# Design review: an antibody Fv against ribosomal protein bL28

The target was bL28, a protein of the large ribosomal subunit of Rickettsia akari. The modelled site lay mainly on its helices, with smaller contributions from nearby loops and a strand.

Target sequence: MSRKCELTGVGVLYGNNVSHSQRKTRRRFEPNLRSVKFTSDITAGKYRLSVNARCISSVEKAGGFDAYILQADDNVLSSNARAIKKKIIQTKTAKSL

Starting Fv: VH: EVQLVQSGAEVKKPGASVKVSCKASGYTFIRYKIHWVRQAPGQGLEWIGYILPRYDFITYARKFQGRVTMTADTSTSTVYMELSSLRSEDTAVYYCARVGGPSSPELAYWGQGTLVTVSS VL: DVQVTQSPSSLSASVGDRVTITCRSSQSVVRYSGNNYLSWYLHKPGKAPQLLIYEVSNRASGVPDRFSGSGSGTDFTLTISSLQPEDFATYYCQQFLGGLTTFGQGTKVEIK

Here is the predicted structure of the unmutated complex.
């Protein structure tokens, strides 16, 4: 039950409210985390990750999922994302000359 | 400061190969993509590909797939671009360029260029 | 494959003129994020290219205010508000999409 982007580690932001409706207010301040399937060209696999919209743009800006995750700092990746990164590295190493 | 220093000019015959080096300094070498771009006489800029030295992650332009090989030597902070089966139309100035940030596509820092001349 | 076409191929201008160069992509550069990964470069003979604008409208470090970029979708513009002597050069746009880079064919800005 992570409320953090699995690729950047950016979490939920909370703010003060004058409203008594805690449920509605809490949902209003949550980041727009989306379940996105990213395709790895290296493994030919698809991997579902919970990410925010800014993370989607960062993946595009890096030139795709493999490019992004291979450059990413392990400290900010979720355990799921680190496992995927390990699989990509292992597959890449097995294919290298 | 970020610097990219390329190897010197080369003269090659058709059918040969050329290997151009690009020595990087002033930053963490493995974190940034290095692109290769060329300009033939009277022509515009043409993208060849890039390498991310961390794990040798490489992307080539379709036109060069099969003729170009990019490598990186992390011990010397140097990338190499080798172009094989040279033709006269491969005569160009070849540039290496580093992206502005680890997740950035813009080419913010450029080498001085390497003239490769292919003639019989 | 994405194709990028610049217009005009060349132009003549005087110091102080407003210059507008356009770049048209065969595909929209907008993806899920809504961001456009289009850059502009200046290139003079015998020198390496110089980054001017990235992500459509952001000036690179040290680039004067007279350079501005705009656009969205498939149509992008570089504007030089008041041309200076050092601005006579060839200008290139560059699109980045899906891990691939494509340059426009260039626009040569010459002294009238």
């Amino acid at each position: 039950m992570s409320r953090k982007c699995e690729l950047t580690g950016v979490g939920v932001l909370y703010g003060n409210n004058v409203s008594h409706s805690q449920r509605k207010t809490r949902r209003r301040f949550e980041p727009n985390l989306r379940s996105v399937k990213f395709t790895s060209d290296i493994t030919a696999g698809k991997y579902r990750l919970s990410v925010n919209a800014r993370c989607i743009s960062s993946v595009e800006k890096a030139g795709g999922f493999d490019a992004y995750i291979l450059q990413a700092d392990d400290n900010v990746l979720s355990s799921n994302a680190r496992a995927i990164k390990k699989k990509i590295i292992q597959t890449k190493t097995a294919k290298s000359l | 400061e970020v610097q990219l220093v390329q190897s010197g000019a080369e003269v090659k015959k058709p059918g040969a190969s050329v290997k151009v080096s690009c020595k990087a300094s002033g930053y963490t070498f493995i974190r940034y993509k290095i692109h290769w771009v060329r300009q033939a006489p009277g022509q515009g800029l043409e993208w060849i590909g890039y390498i991310l030295p961390r794990y040798d992650f490489i992307t080539y332009a379709r036109k060069f797939q099969g003729r170009v090989t990019m490598t990186a030597d992390t011990s010397t902070s140097t990338v190499y671009m080798e172009l094989s089966s040279l033709r006269s139309e491969d005569t160009a100035v070849y540039y290496c360029a580093r992206v502005g940030g680890p997740s950035s596509p813009e080419l913010a820092y450029w080498g001085q260029g390497t003239l490769v001349t292919v003639s019989s | 494959d994405v194709q990028v076409t610049q217009s005009p191929s060349s132009l003549s201008a005087s110091v102080g003129d407003r210059v507008t160069i356009t770049c048209r992509s065969s595909q929209s550069v907008v993806r899920y994020s809504g961001n456009n990964y289009l850059s502009w470069y200046l290139h003079k003979p015998g020198k390496a290219p110089q980054l001017l604008i990235y992500e459509v409208s952001n000036r690179a470090s040290g680039v004067p205010d007279r350079f501005s970029g705009s656009g969205s979708g498939t149509d992008f513009t570089l504007t030089i508000s008041s041309l200076q002597p050092e601005d006579f050069a060839t200008y290139y746009c560059q699109q980045f999409l899906g891990g691939l880079t494509t340059f426009g064919q260039g626009t040569k800005v010459e002294i009238k």

All structures and binding effects described here were predicted by computation, and none was measured. Binder residues carry the prefix HC (heavy chain) or LC (light chain), and unprefixed residues belong to the target. Numbering is sequential along each chain. Each candidate was compared with its parent sequence, the best design at that point.

## 1. HC F57→M / LC E55→Y

The predicted interface after HC F57→M / LC E55→Y was less stable, and the parent sequence was kept. HC F57, in CDR-H2, had rested against I42, D66, A67, L70 and K92, while LC E55, in CDR-L2, formed a salt bridge with K61. The candidate could not be placed reliably. Losing the broad ring, the charge pair or both may have been responsible.

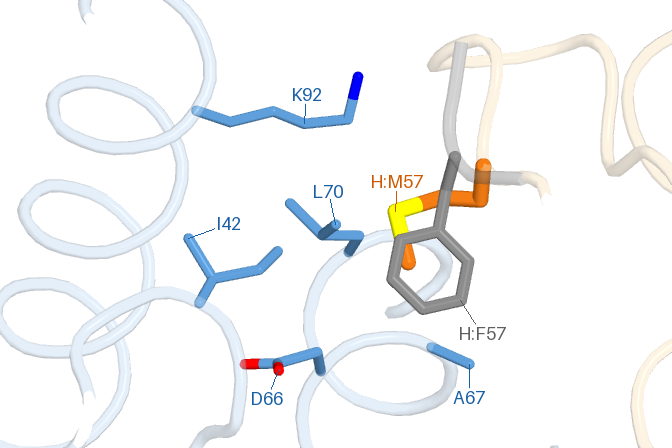
HC F57→M is shown with the old side chain in gray, the new one in orange and target I42, D66, A67, L70 and K92 in blue. Here and below, any dashes link polar atoms that lie close in one sampled model; the discussion ignores those that don't recur across predictions.

## 2. HC R31→S / HC R54→H / HC P102→A / LC Y32→N

Introduced together, HC R31→S / HC R54→H / HC P102→A / LC Y32→N compromised predicted affinity and were dropped. HC R54 had hydrogen-bonded to the backbone of Q71, a residue that HC R31 and HC P102 only grazed. LC Y32 had leaned on I56 and bonded to E60 through its own backbone. No dependable structure emerged to show which change mattered.

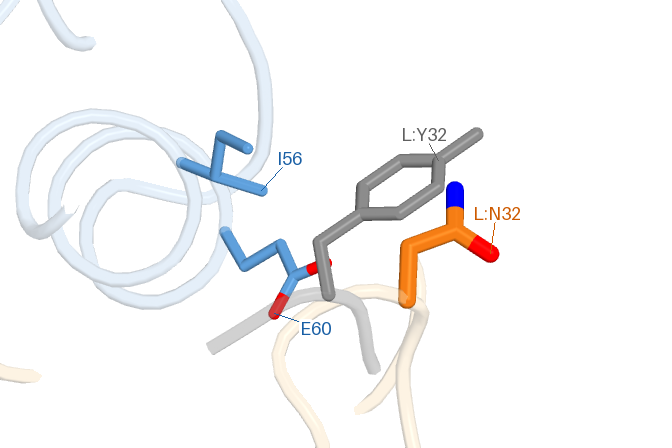
LC Y32→N is shown with target I56 and E60.

## 3. HC F57→Y / LC G99→H

The computed binding call for HC F57→Y / LC G99→H was a loss, so the parent sequence stood. Tyrosine added a hydroxyl to the ring beside A67 and L70, and histidine replaced a CDR-L3 glycine that had just brushed G63. That loop may have needed glycine's small size or flexibility, but the pose was too uncertain to tell.

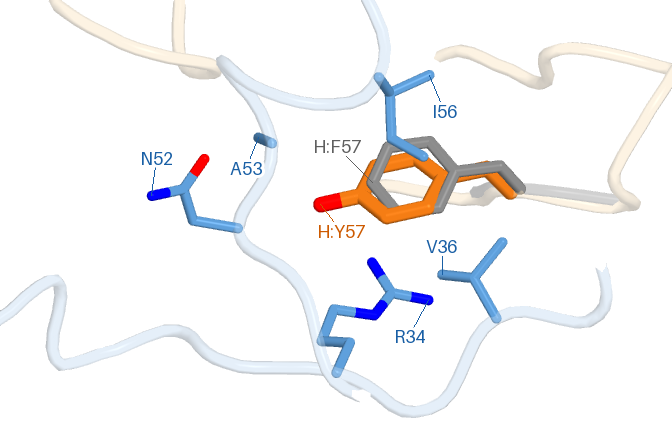
HC F57→Y is shown with the old binder laid onto the new pose, alongside target R34, V36, N52, A53 and I56.

## 4. HC F57→Y / HC S103→Y

The HC F57→Y / HC S103→Y variant was predicted to bind more strongly and became the parent sequence. HC Y57 still covered I42, D66, A67 and L70, though not K92. In CDR-H3, HC 103 exchanged a hydrogen bond to Q71 for packing against A62, Y68 and Q71. Burying more surface there plausibly helped, although neither change was tested alone.

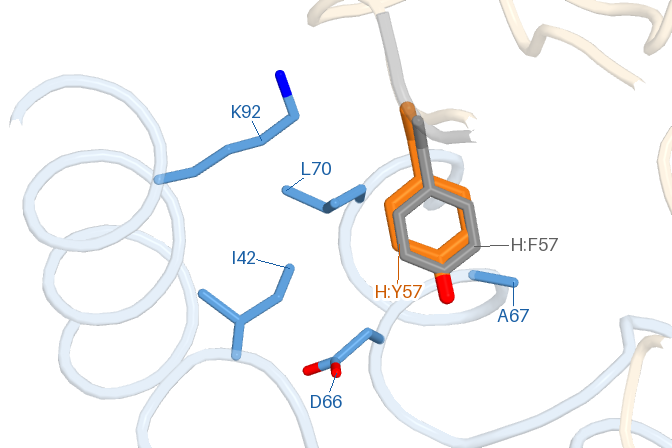
HC F57→Y is shown with target I42, D66, A67, L70 and K92.

## 5. HC Y57→K / HC P105→D

Modelling HC Y57→K / HC P105→D suggested far poorer binding, and both were discarded. Lysine put a flexible, charged chain where a ring had covered the largely nonpolar patch around I42 and L70. Aspartate replaced a CDR-H3 proline that had lain against K61. Burying charge is generally costly, but without a reliable pose that explanation remained an inference.

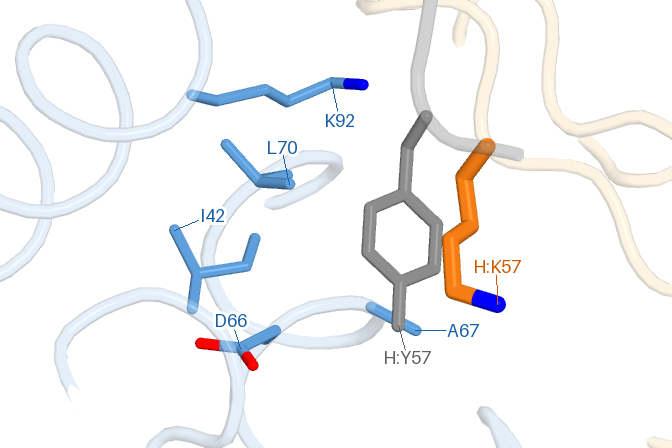
HC Y57→K is shown with target I42, D66, A67, L70 and K92.

## 6. HC R31→Y / HC D56→Q

After HC R31→Y / HC D56→Q, the modelled interface was about as stable as before, and the parent sequence was retained. HC 31, in CDR-H1, kept its hydrogen bond to Q71, and HC 56, in CDR-H2, kept its bond to K92. Both came from the binder's backbone, which probably explained the tolerance for different side chains.

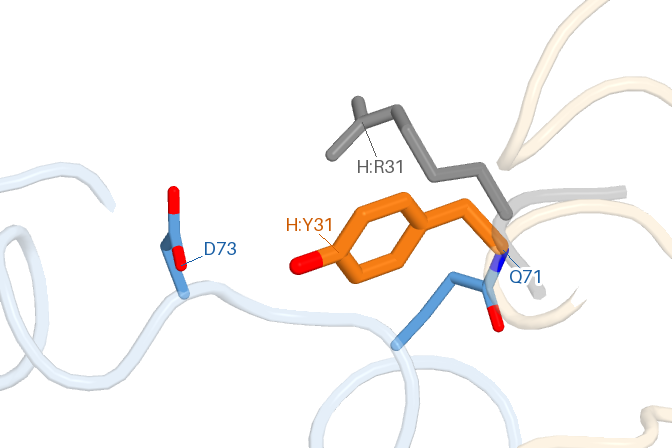
HC R31→Y is shown with target Q71 and D73.

## 7. HC R54→K / HC Y103→S

HC R54→K / HC Y103→S gave a lower predicted affinity and was not adopted. In the parent sequence, HC R54 bonded to the Q71 backbone and formed a salt bridge with D73. Lysine did neither, and sat near the like charge of K85. HC S103 touched A62 but no longer reached Y68 or Q71. Either set of losses could have contributed.

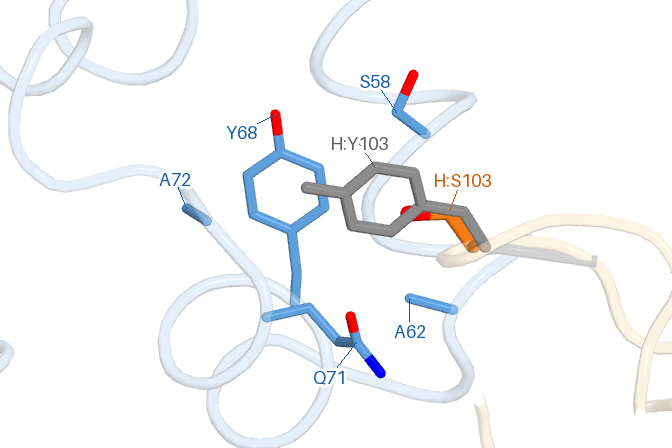
HC Y103→S is shown with target S58, A62, Y68, Q71 and A72.

## 8. LC R31→T

The computed call for LC R31→T was a gain, and the change was carried forward. Arginine at this CDR-L1 position had lain against E60 without forming a salt bridge. Threonine kept the contact and added a hydrogen bond. Nearby, LC S33 gained bonds to E60 and the S57 backbone, while LC Y32 left I56. This lone change earned the credit, probably because a short hydroxyl side chain fitted the carboxylate better than a long cation did.

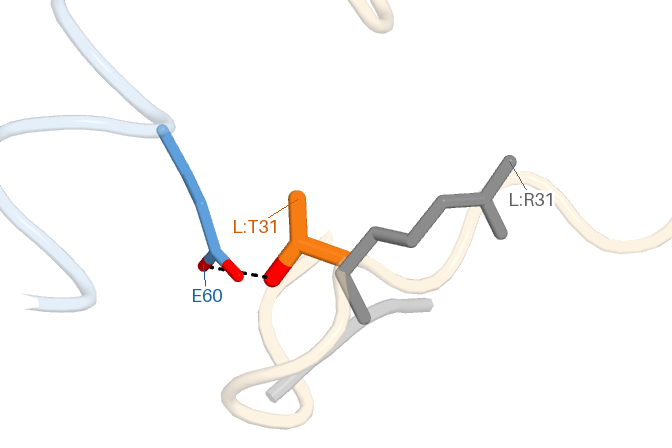
LC R31→T is shown with target E60.

## 9. HC Y57→F / HC Y103→F / LC T31→S / LC Y32→L

In the predictions, HC Y57→F / HC Y103→F / LC T31→S / LC Y32→L seemed to bind less strongly than the parent sequence, which stayed. Both phenylalanines preserved the tyrosines' packing, and LC S31 and LC L32 maintained the bonds to E60. LC S33 lost its bond to the S57 backbone, but other interactions appeared, so the contacts did not explain the decline.

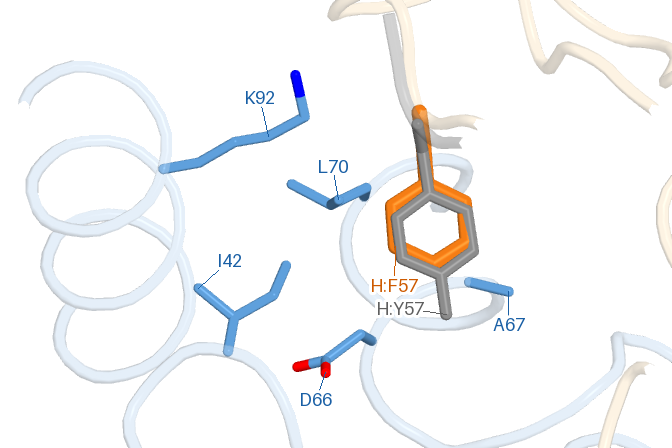
HC Y57→F is shown with target I42, D66, A67, L70 and K92.

## 10. HC R54→K / LC T31→R

Calculations on HC R54→K / LC T31→R suggested poorer binding, and neither was kept. HC K54 held the Q71 backbone but lost the D73 salt bridge and approached K85. LC R31 scarcely reached E60, giving up threonine's hydrogen bond. Reversing the change from candidate 8 could have sufficed, leaving the cost of the lysine unclear.

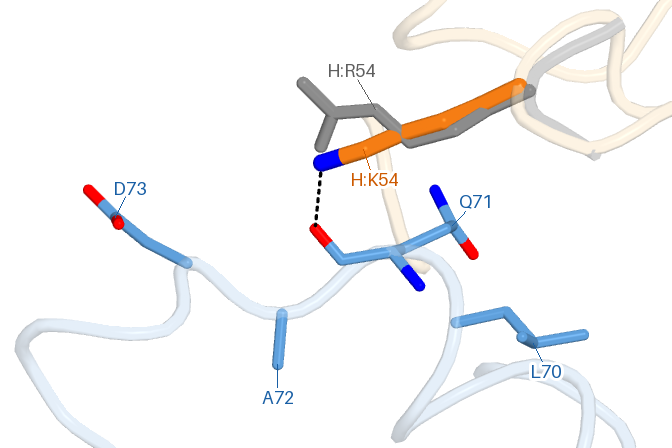
HC R54→K is shown with target L70, Q71, A72 and D73.

## 11. HC Y57→K / LC G99→Q

The interface after HC Y57→K / LC G99→Q was predicted to be far less stable, and the pair was rejected. The ring over I42, D66, A67 and L70 was removed, as was the glycine near G63, and no trustworthy pose resulted. The parallel with candidate 5 cast suspicion on HC K57, though a second change accompanied it each time.

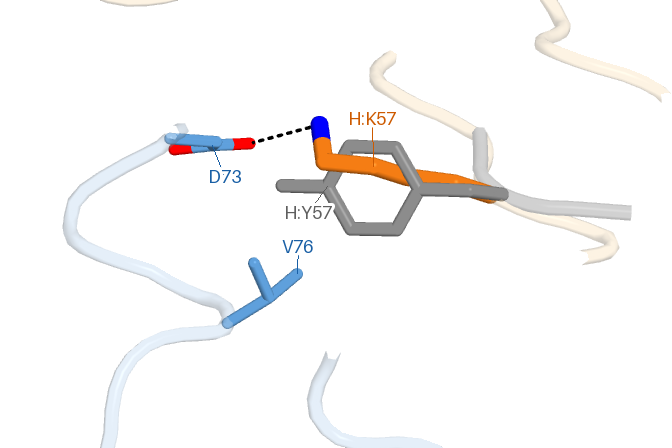
HC Y57→K is shown with the old binder laid onto the new pose, alongside target D73 and V76.

## 12. LC T31→R / LC S33→Y

Placed in CDR-L1, LC T31→R / LC S33→Y reduced the expected affinity, leaving the parent sequence in place. Both small hydroxyl residues had hydrogen-bonded to E60. LC R31 merely rested against it, while LC Y33 left S57 and E60 to bond with R34 and the A53 backbone and to lie against target A53 and R54. These new contacts apparently did not repay the looser hold on E60.

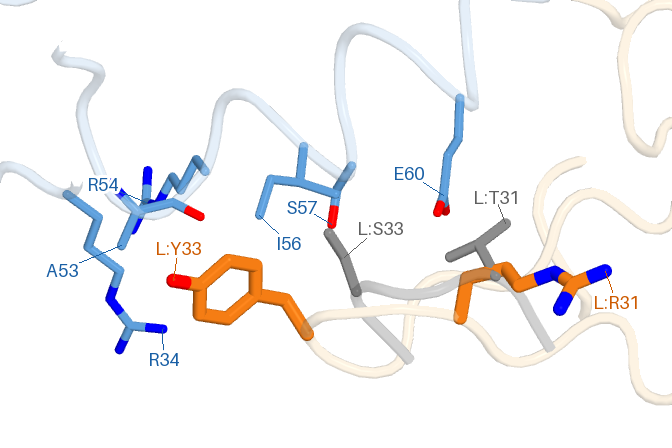
LC S33→Y and LC T31→R are shown with target R34, A53, R54, I56, S57 and E60.

## 13. HC K33→F / LC N35→K

For HC K33→F / LC N35→K, the binding prediction was a gain, and both entered the parent sequence. In CDR-H1, HC 33 traded a hydrogen bond to the A62 backbone for ring contact with A67 and Q71, and HC L52 now reached L70. In CDR-L1, LC K35 settled against S57, which asparagine had only skimmed. Replacing a charge with nonpolar packing may have helped, but the contributions could not be separated.

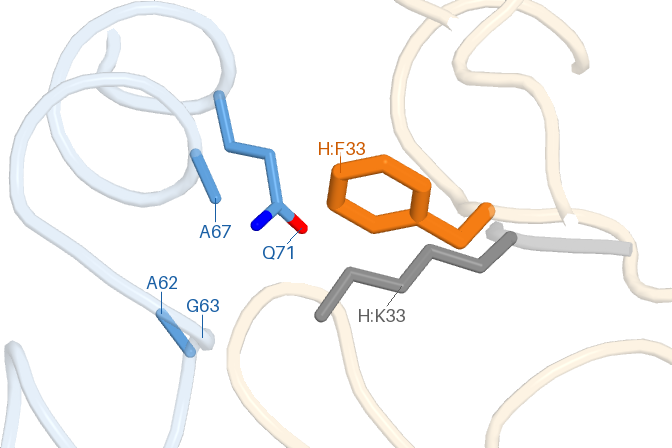
HC K33→F is shown with target A62, G63, A67 and Q71.

## 14. HC Y57→M / LC Y32→N

The HC Y57→M / LC Y32→N variant was expected to bind far less strongly and was set aside. HC M57 retained D66, A67 and L70 but lost I42 and K92, both within the tyrosine's reach in this parent sequence. LC N32 preserved the backbone bond to E60. The contacts pointed to incomplete coverage by methionine, although LC N32 had also featured in the weaker candidate 2.

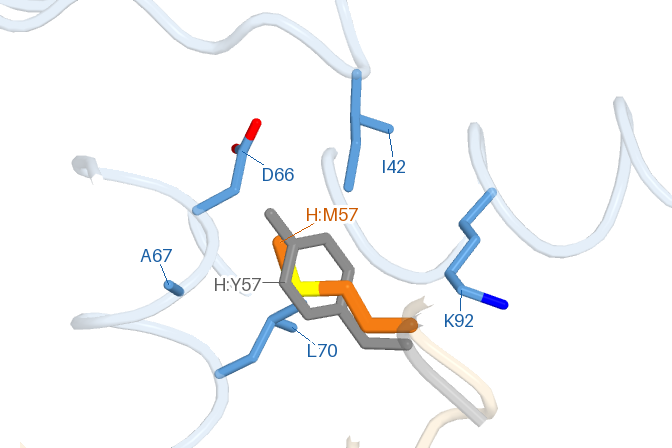
HC Y57→M is shown with target I42, D66, A67, L70 and K92.

## 15. HC D56→S / HC P105→A / LC Y32→L / LC L38→I

Modelling HC D56→S / HC P105→A / LC Y32→L / LC L38→I suggested slightly better binding, and all four were carried forward. LC L32 added nonpolar contact with I56 while keeping its backbone bond to E60, and HC S56 preserved the backbone bond to K92. HC A105 largely withdrew from K61, and LC 38 made no lasting target contact in either form. Elsewhere, HC Y50 bonded to the A62 backbone, LC Y37 bonded to E60, and HC Y103 shifted from A62 to S58. The small gain may have reflected these adjustments together.

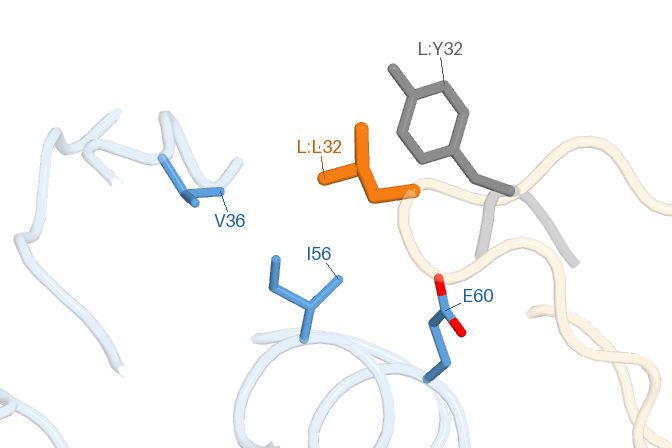
LC Y32→L is shown with target V36, I56 and E60.

## 16. HC Y103→L / HC S104→W / HC A105→Q / LC Y37→S

The computed interface after HC Y103→L / HC S104→W / HC A105→Q / LC Y37→S was far less stable, so the parent sequence stood. In CDR-H3, HC L103 still met Y68 and Q71, HC W104 made only glancing contact, and HC Q105 bonded to the A62 backbone. The clearest loss was in CDR-L1, where LC S37 gave up tyrosine's hold on E60 and K61, and LC T31 also lost its E60 bond. That was a plausible cause, though three adjacent changes could also have strained CDR-H3.

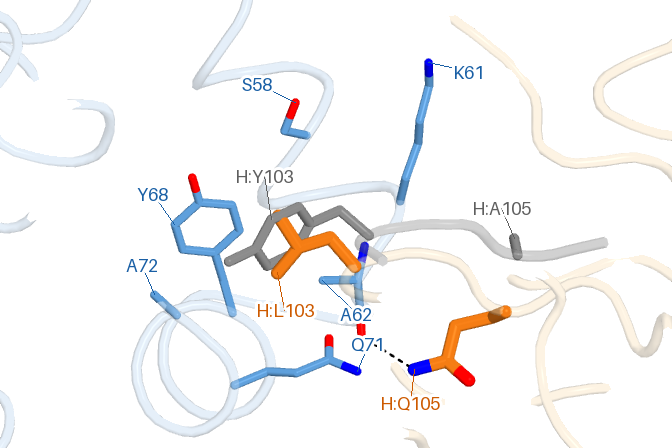
HC Y103→L and HC A105→Q are shown with target S58, K61, A62, Y68, Q71 and A72.

## 17. HC L52→T / HC Y55→M / HC P102→T / LC T31→K

With HC L52→T / HC Y55→M / HC P102→T / LC T31→K, predicted affinity was slightly compromised, and none was retained. HC T52 lost most of leucine's contact with L70 and Q71. HC M55 still lay against L70 and I89 but lacked the backbone bond to K92, and HC T102 shed a marginal contact with Q71. LC K31 touched E60 without hydrogen-bonding to it. New bonds to Q71 from HC I30 and HC R54 may have softened these losses.

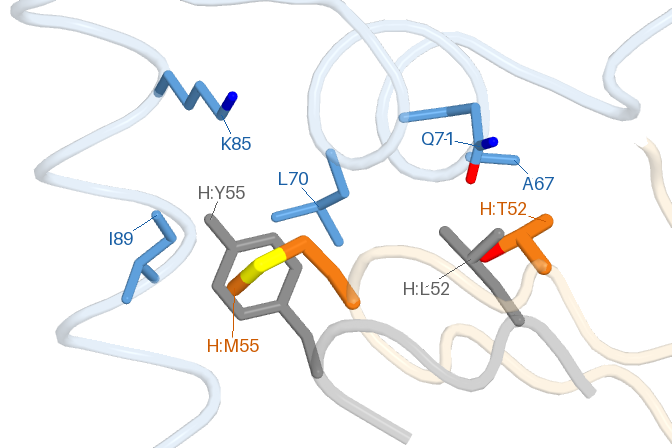
HC Y55→M and HC L52→T are shown with target A67, L70, Q71, K85 and I89.

## 18. HC F33→Y / HC Y103→A

The computed binding call for HC F33→Y / HC Y103→A was essentially no change, and the parent sequence was kept. HC Y33 left Q71 but stayed against A67 and bonded to its backbone. HC A103 still touched S58 and Y68, and its backbone bonded to Q71. A large ring at HC 103 thus appeared dispensable in this setting, although HC Y33 may have offset a cost.

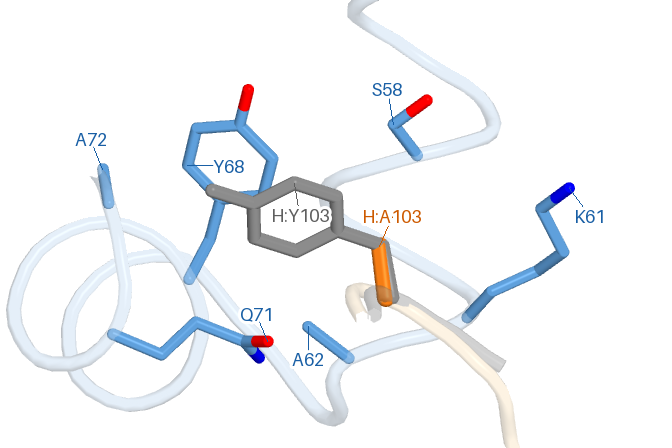
HC Y103→A is shown with target S58, K61, A62, Y68, Q71 and A72.

## The resulting design

Candidate 15 was the best overall, with predicted binding far better than that of the starting Fv. It carried HC K33→F / HC D56→S / HC F57→Y / HC S103→Y / HC P105→A and LC R31→T / LC Y32→L / LC N35→K / LC L38→I, and its interface was modelled with confidence.

Final Fv: VH: EVQLVQSGAEVKKPGASVKVSCKASGYTFIRYFIHWVRQAPGQGLEWIGYILPRYSYITYARKFQGRVTMTADTSTSTVYMELSSLRSEDTAVYYCARVGGPYSAELAYWGQGTLVTVSS VL: DVQVTQSPSSLSASVGDRVTITCRSSQSVVTLSGKNYISWYLHKPGKAPQLLIYEVSNRASGVPDRFSGSGSGTDFTLTISSLQPEDFATYYCQQFLGGLTTFGQGTKVEIK

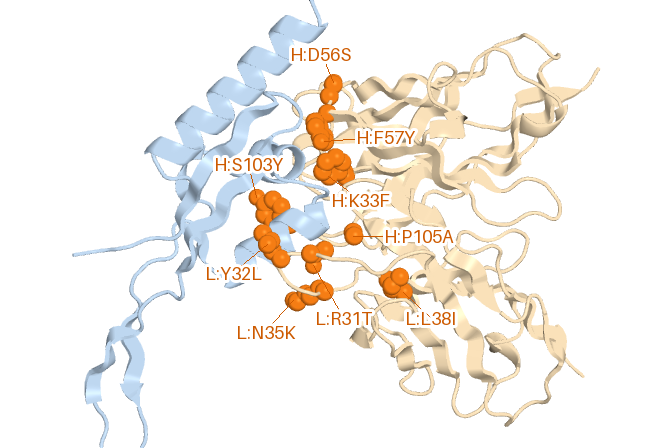
The whole final complex is shown with the target in pale blue, the binder in pale orange and side chains that differ from the start as orange spheres.

## What this target wants from a binder

On the heavy chain, the predictions favored broad, uncharged coverage of the surface around A67, L70 and Q71. An aromatic ring at HC 57 reached from I42 to K92, supported by HC F33, HC L52 and HC Y55. HC Y103 covered S58, Y68 and Q71, though alanine was tolerated there alongside HC Y33. HC 31 and HC 56 bonded through their backbones and accepted quite different side chains.

On the light chain, they favored hydroxyl groups around E60, supplied by the short LC T31 and LC S33 and the longer LC Y37. LC L32 added nonpolar contact with I56, LC K35 lay against S57, LC E55 paired with K61, and LC F96 covered K61 through G63.

The predictions argued against long cations at LC 31, despite the acidic partner nearby. They also disfavored candidates with lysine or methionine at HC 57, a replacement for HC R54, LC E55 or LC G99, asparagine at LC 32, a bulky LC 33 or a small LC 37. Only the preference for threonine over arginine at LC 31 was isolated, so the others remained inferences from changes made together.